Substitutions in a minibinder against a Methylococcus adenylyltransferase

The target is the probable nicotinate-nucleotide adenylyltransferase of Methylococcus capsulatus.

Target sequence: MIGIYGGTFDPVHYGHLRAALEVREDLELRELRFLPCHQPPHRPPPVADPQTRLRMLEIALADADGGFALDTRELDRGGPSYMVDTLSSIRKETGDEPLCLIVGLDAFLALPAWHRWRRLFSLAHIVVLQRPDYDIEYAEDLKHCVEERQVTDPTQLAAQPDGMIYFLEVTQLAIASTSIRRMLREGRSAKYLLPDAVLELIHRESLYAK

Starting binder sequence: MTVREQIEERIEKLEELKKVLDFEDEGLYYLSDMLEAAQKQINEGADENDYDPEVDGISYKALFNVADVYIAYARQQ

All structures and effects described here are computed predictions of the binding interface, not measurements.

The first mutant, D56->Y in a binder loop, is predicted to weaken binding greatly. D56 lies against target H115 and hydrogen-bonds to it, whereas the tyrosine leaves that partner for target H42. Binder E24 also loses a hydrogen bond to target S177. A short polar side chain probably suits H115 better, and D56 stays.

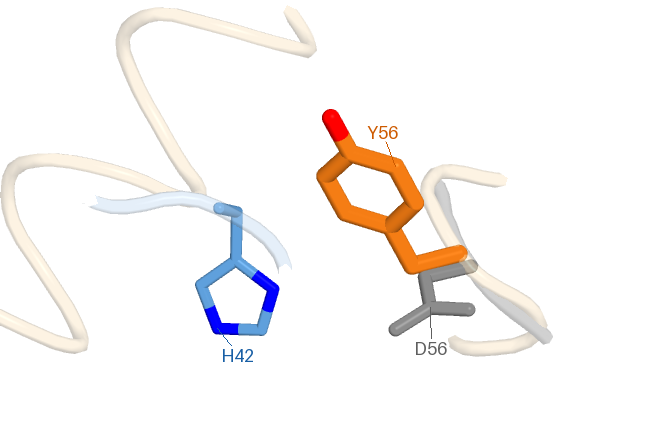
D56->Y near target H42, with the old binder overlaid on the new pose, the old side chain in gray, the new one in orange and the target in blue. In every panel, a dashed line is a polar contact in that particular model; only those that persist from model to model count as bonds in the text.

F23->D/A37->K is predicted to strengthen binding. In the binder loop before helix 2, F23 offers only a backbone hydrogen bond to target T178. D23 keeps it and adds a side-chain bond to T178, a backbone bond to target R43 and a salt bridge with target R181. On helix 2, A37 has no steady contact and K37 just grazes target Y82. The aspartate looks like the main contributor, although neither change is tested alone. Both enter the parent sequence, the best design so far, from which each new mutant is made.

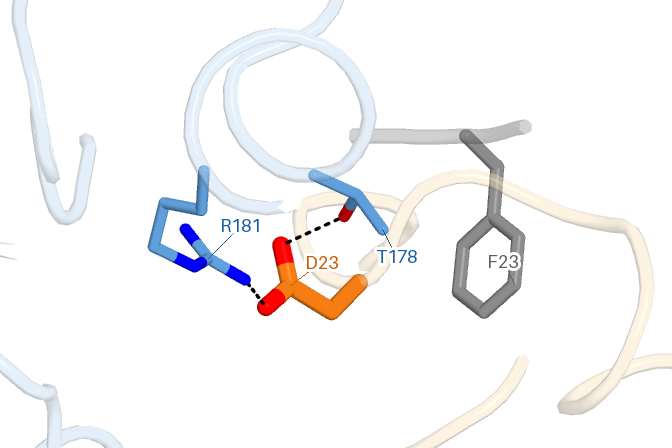
F23->D with target T178 and R181, the old binder overlaid on the new pose.

V66->W/Y73->W, on helix 3, is predicted to be strongly deleterious. In the parent sequence, V66 nestles against target A110, P112 and A139, while Y73 covers target L105, D106, L109 and I136 and hydrogen-bonds to Q130. The mutant cannot be placed reliably on the target. The tryptophans may be too bulky for this closely fitted face, but there are no new contacts to check that against.

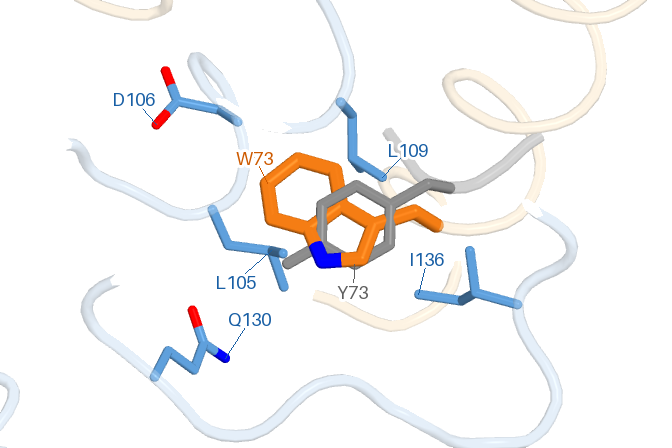
Y73->W with target L105, D106, L109, Q130 and I136.

E24->W/E26->Q is predicted to weaken binding. Loop residue E24 hydrogen-bonds to target H16 and S177, while tryptophan only brushes target R43 and T178. Position 26, on helix 2, makes marginal contact as either glutamate or glutamine, so the lost polar bonds at 24 are the likelier cause.

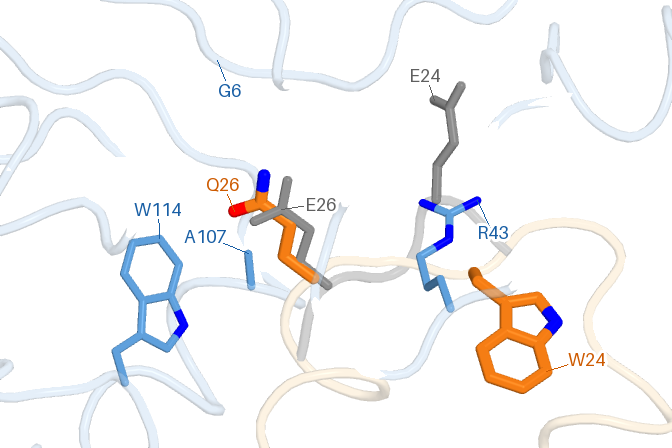
E24->W/E26->Q with target G6, R43, A107 and W114, the old binder overlaid on the new pose.

For D23->P/D33->T, the prediction is much weaker binding. Proline rests on target T178 but, with neither a carboxylate nor a backbone NH, makes none of D23's polar contacts. Binder E24 takes over the salt bridge to target R181 and loses its bond to H16. On helix 2, T33 still lies against target H42, as D33 does, and bonds to its backbone. This points to the disturbed loop as the larger problem.

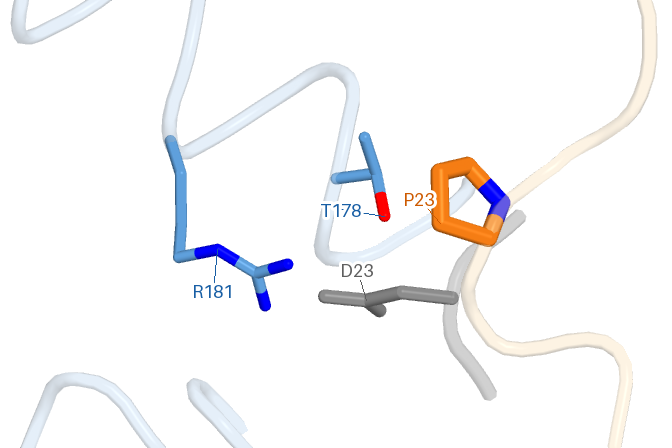
D23->P with target T178 and R181.

G27->D/Y29->E, both on helix 2, is predicted to be highly deleterious. G27 sits just at the edge of target D106, A107 and A110, and Y29 leans on target H42 and R43. The mutant has no trustworthy bound arrangement. Plausibly, an acid beside D106 is both crowded and repelled, and losing the tyrosine ring may add to the cost.

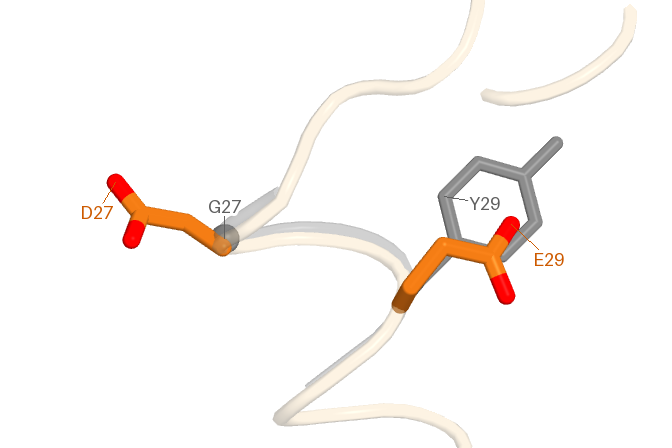
G27->D/Y29->E with the old binder overlaid on the new pose and no target residue near enough to draw.

E26->H/M34->Y is predicted to weaken binding sharply. Locally, these helix 2 changes look harmless: H26 settles against target D106, which E26 only skims, and Y34 keeps the methionine's contact with target A113 while bonding to its backbone. The damage may lie in the binder loop, where D22 trades target A176 and T178 for S179 and R182, and D23 loses its bond to target R43 and approaches the negative charge of D106.

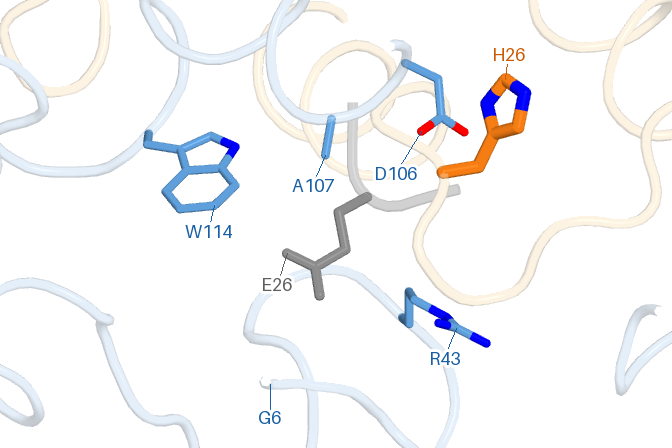
E26->H with target G6, R43, D106, A107 and W114.

Q76->R, near the end of helix 3, is predicted to be deleterious. The glutamine has no lasting contact, and the arginine reaches target Y134. Elsewhere the binder loop gains some packing, but D22 loses its bond to target T178, and binder Y30 and L31 lose contact with target W114 and A113, respectively. These mixed, distant changes give no clear explanation.

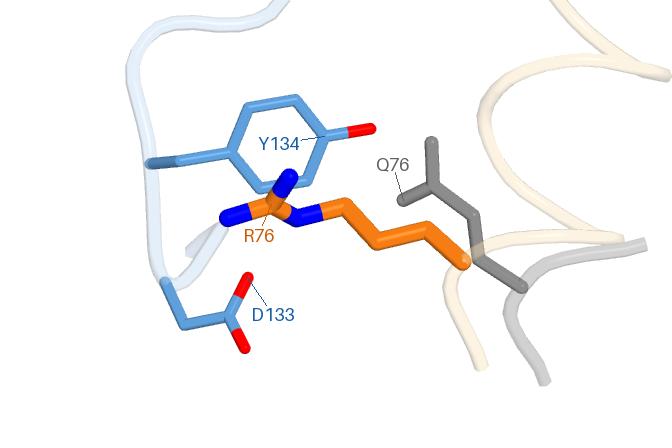
Q76->R with target D133 and Y134.

D25->N/Y30->A is predicted to be beneficial. Loop residue D25 presses against target D106, putting negative charges together, and asparagine keeps the contact without the repulsion. On helix 2, Y30 lies on target W114, whereas alanine hardly reaches it or A113. Charge relief is a reasonable explanation, though the smaller residue at 30 could also help. Both substitutions join the parent sequence.

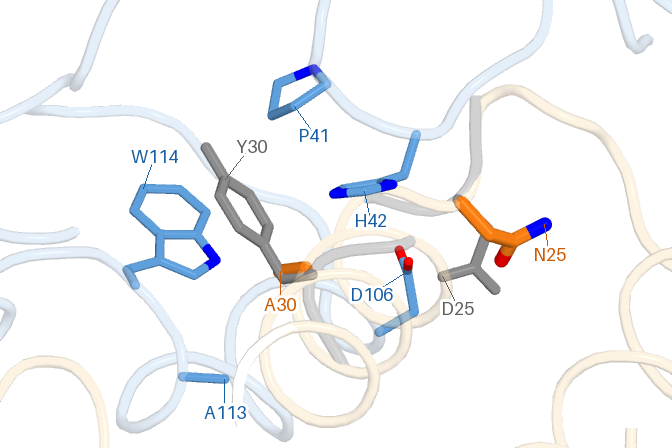
D25->N/Y30->A with target P41, H42, D106, A113 and W114.

With D22->Y/V66->I, binding is predicted to weaken greatly. D22 touches target A176 and hydrogen-bonds to T178, while tyrosine lies on A174 and A176 without that bond. Neighboring binder D23 turns from target R43 and T178 toward H13 and H16. On helix 3, isoleucine keeps only target P112 of the valine's partners, losing A110 and A139. Either site could be responsible.

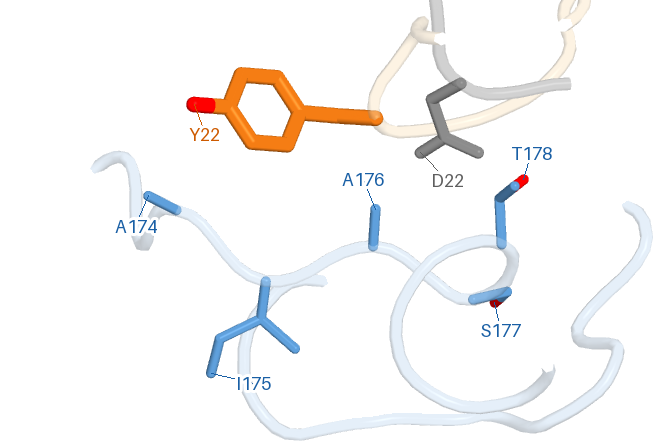
D22->Y with target A174, I175, A176, S177 and T178.

L31->V, on helix 2, is predicted to strengthen binding. Leucine contacts target A110 and A113, and valine only A110, so the contacts do not explain the gain. Perhaps a shorter hydrophobic side chain fits more easily against this alanine-rich surface. V31 is carried forward.

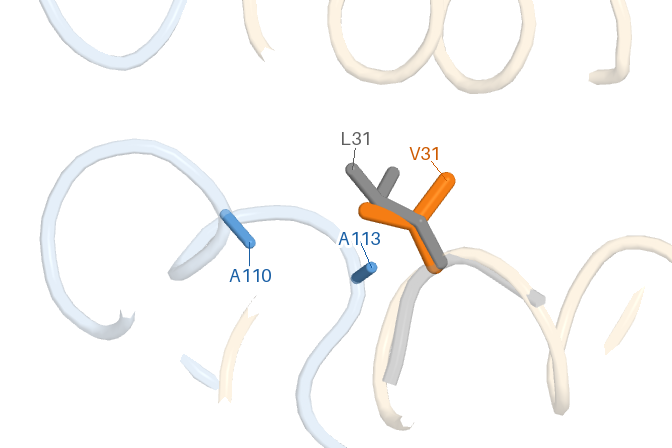
L31->V with target A110 and A113.

E24->M/K37->I is predicted to be severely deleterious. No dependable complex emerges, leaving only the old contacts as clues. E24 hydrogen-bonds to target H16 and S177, a role methionine is poorly equipped for, while K37 scarcely meets target Y82. As with the earlier tryptophan at 24, loss of the carboxylate is the main suspect.

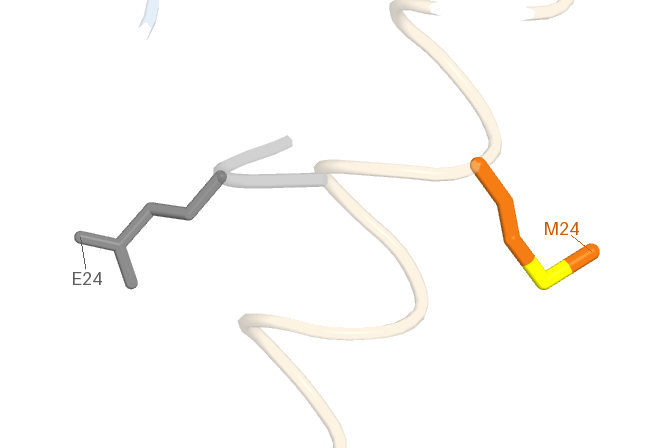
E24->M with the old binder overlaid on the new pose and no target residue within drawing range.

Q76->R, now made in the updated parent sequence, is predicted to be neutral. Where glutamine has no steady partner, arginine only grazes target D135, and the binder loop exchanges some hydrogen bonds for others. Arginine helps in neither background, so Q76 stays.

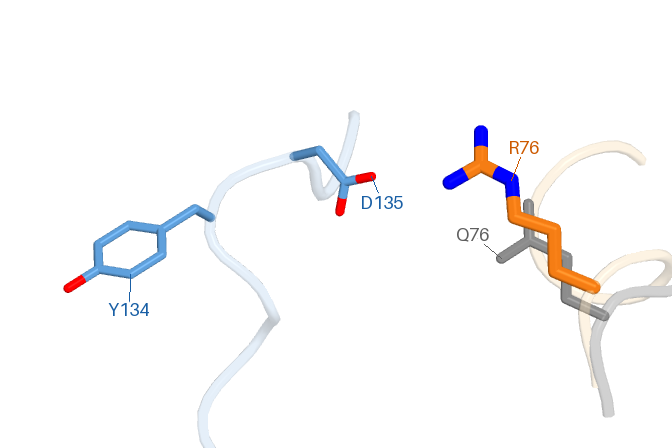
Q76->R with target Y134 and D135.

D22->S is predicted to strengthen binding slightly. Serine gives up the aspartate's contact with target A176 but keeps the hydrogen bond to T178, and binder E24 gains a bond to the backbone of target S177. A small polar group seems sufficient here, with no need for a charge. S22 becomes part of the parent sequence.

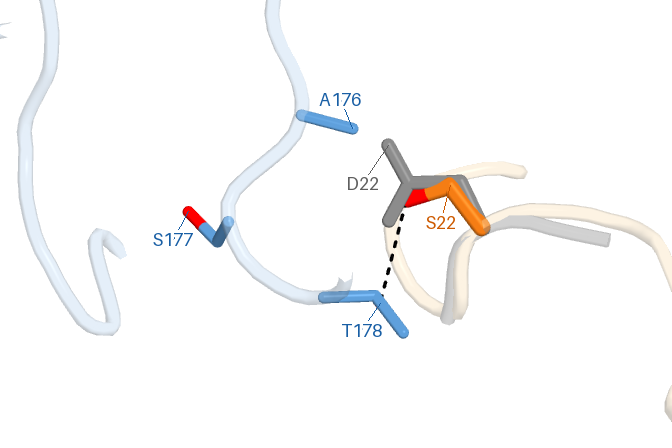
D22->S with target A176, S177 and T178.

The charge reversal E26->R is predicted to weaken binding. Both residues bond to target D106 through their backbone, but arginine brings a positive charge close to target R43, a likely source of repulsion. Binder Y70 also slips off target A110.

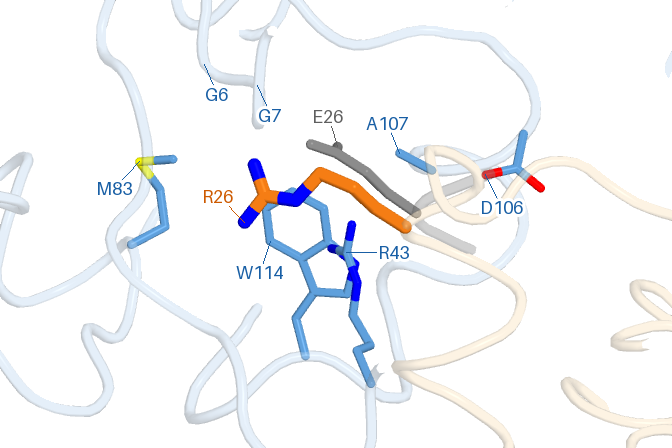
E26->R with target G6, G7, R43, M83, D106, A107 and W114.

N65->E, on helix 3, is predicted to leave binding about unchanged. Glutamate preserves the asparagine's contact with target A139 and its bond to the backbone of E140. It adds packing against E140 but also brings like charges together, and these effects may cancel. The parent sequence keeps N65.

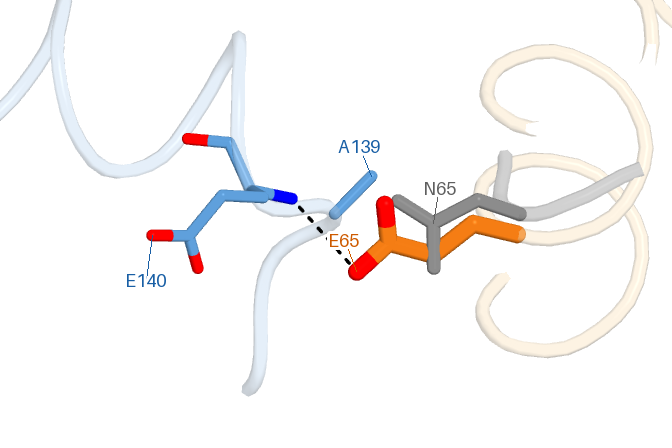
N65->E with target A139 and E140.

G27->H/D33->S is predicted to be strongly deleterious. Histidine contacts target D106, A107, A110 and W114, but the glycine's backbone hydrogen bond to D106 is gone. Binder D23 loses its backbone bond to target T178, and E24 its bond to target H16. Since S33 holds target H42 much as D33 does, the likelier cause is bulk at 27 displacing the neighboring loop.

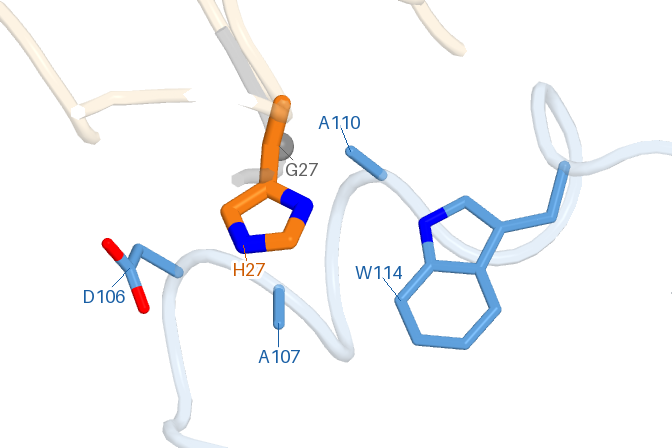
G27->H with target D106, A107, A110 and W114.

N25->D/M34->A is predicted to weaken binding. Aspartate touches target D106 as asparagine does but restores the charge conflict, and alanine loses most of the methionine's contact with target A113. This fits a preference for a neutral residue at 25, though the lost packing may matter too.

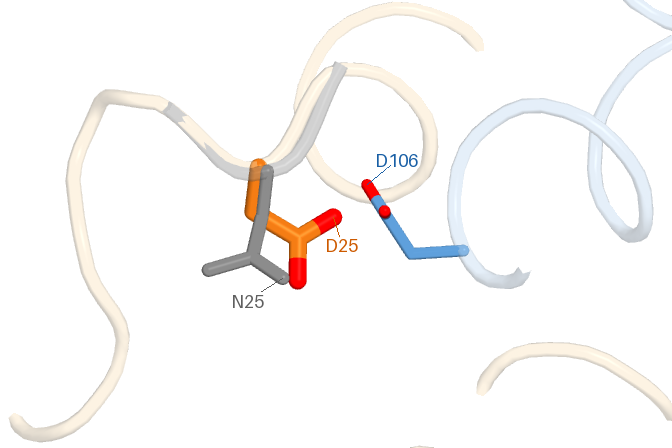
N25->D with target D106.

The best design overall carries D22->S/F23->D/D25->N/Y30->A/L31->V/A37->K. It is predicted to bind much more strongly than the starting binder, and its interface is modelled with confidence.

Final binder sequence: MTVREQIEERIEKLEELKKVLSDENEGLYAVSDMLEKAQKQINEGADENDYDPEVDGISYKALFNVADVYIAYARQQ

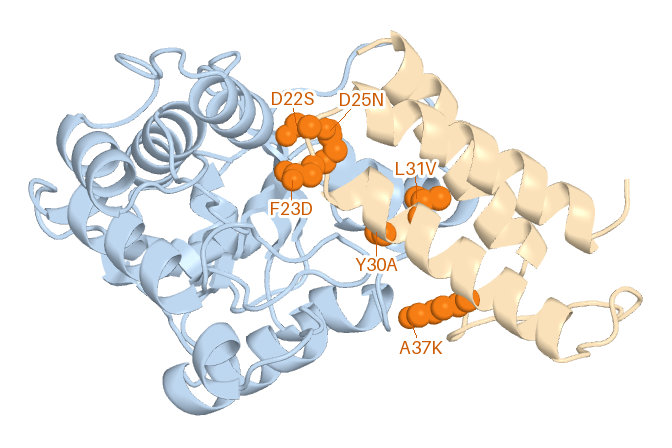
The whole final complex, with the target in pale blue, the binder in pale orange and the side chains that differ from the start as orange spheres.

Against this target, the predictions favor a polar binder loop at 22 to 25. That means a small hydrogen-bonding residue at 22 for target T178, aspartate at 23 for target T178 and R181, glutamate at 24 for target H13, H16 and S177, and a neutral amide at 25 beside target D106. On helix 2, they favor glycine at 27, a compact hydrophobic residue at 31 against target A110, a polar residue at 33 for target H42 and methionine at 34 on target A113. They also favor keeping binder D56 paired with target H115, along with the helix 3 face of V66, V69, Y70 and Y73, which covers the target around L105 to P112, Y138 and A139.

The predictions argue against proline or large nonpolar side chains in the loop at 22 to 24, bulk at 27, tyrosine at 56, enlarging 66 and 73, and placing like charges beside target D106 or R43. Many of these preferences are inferred from paired substitutions, so they are firmest where a single change was tested, at binder positions 22, 26, 31 and 56.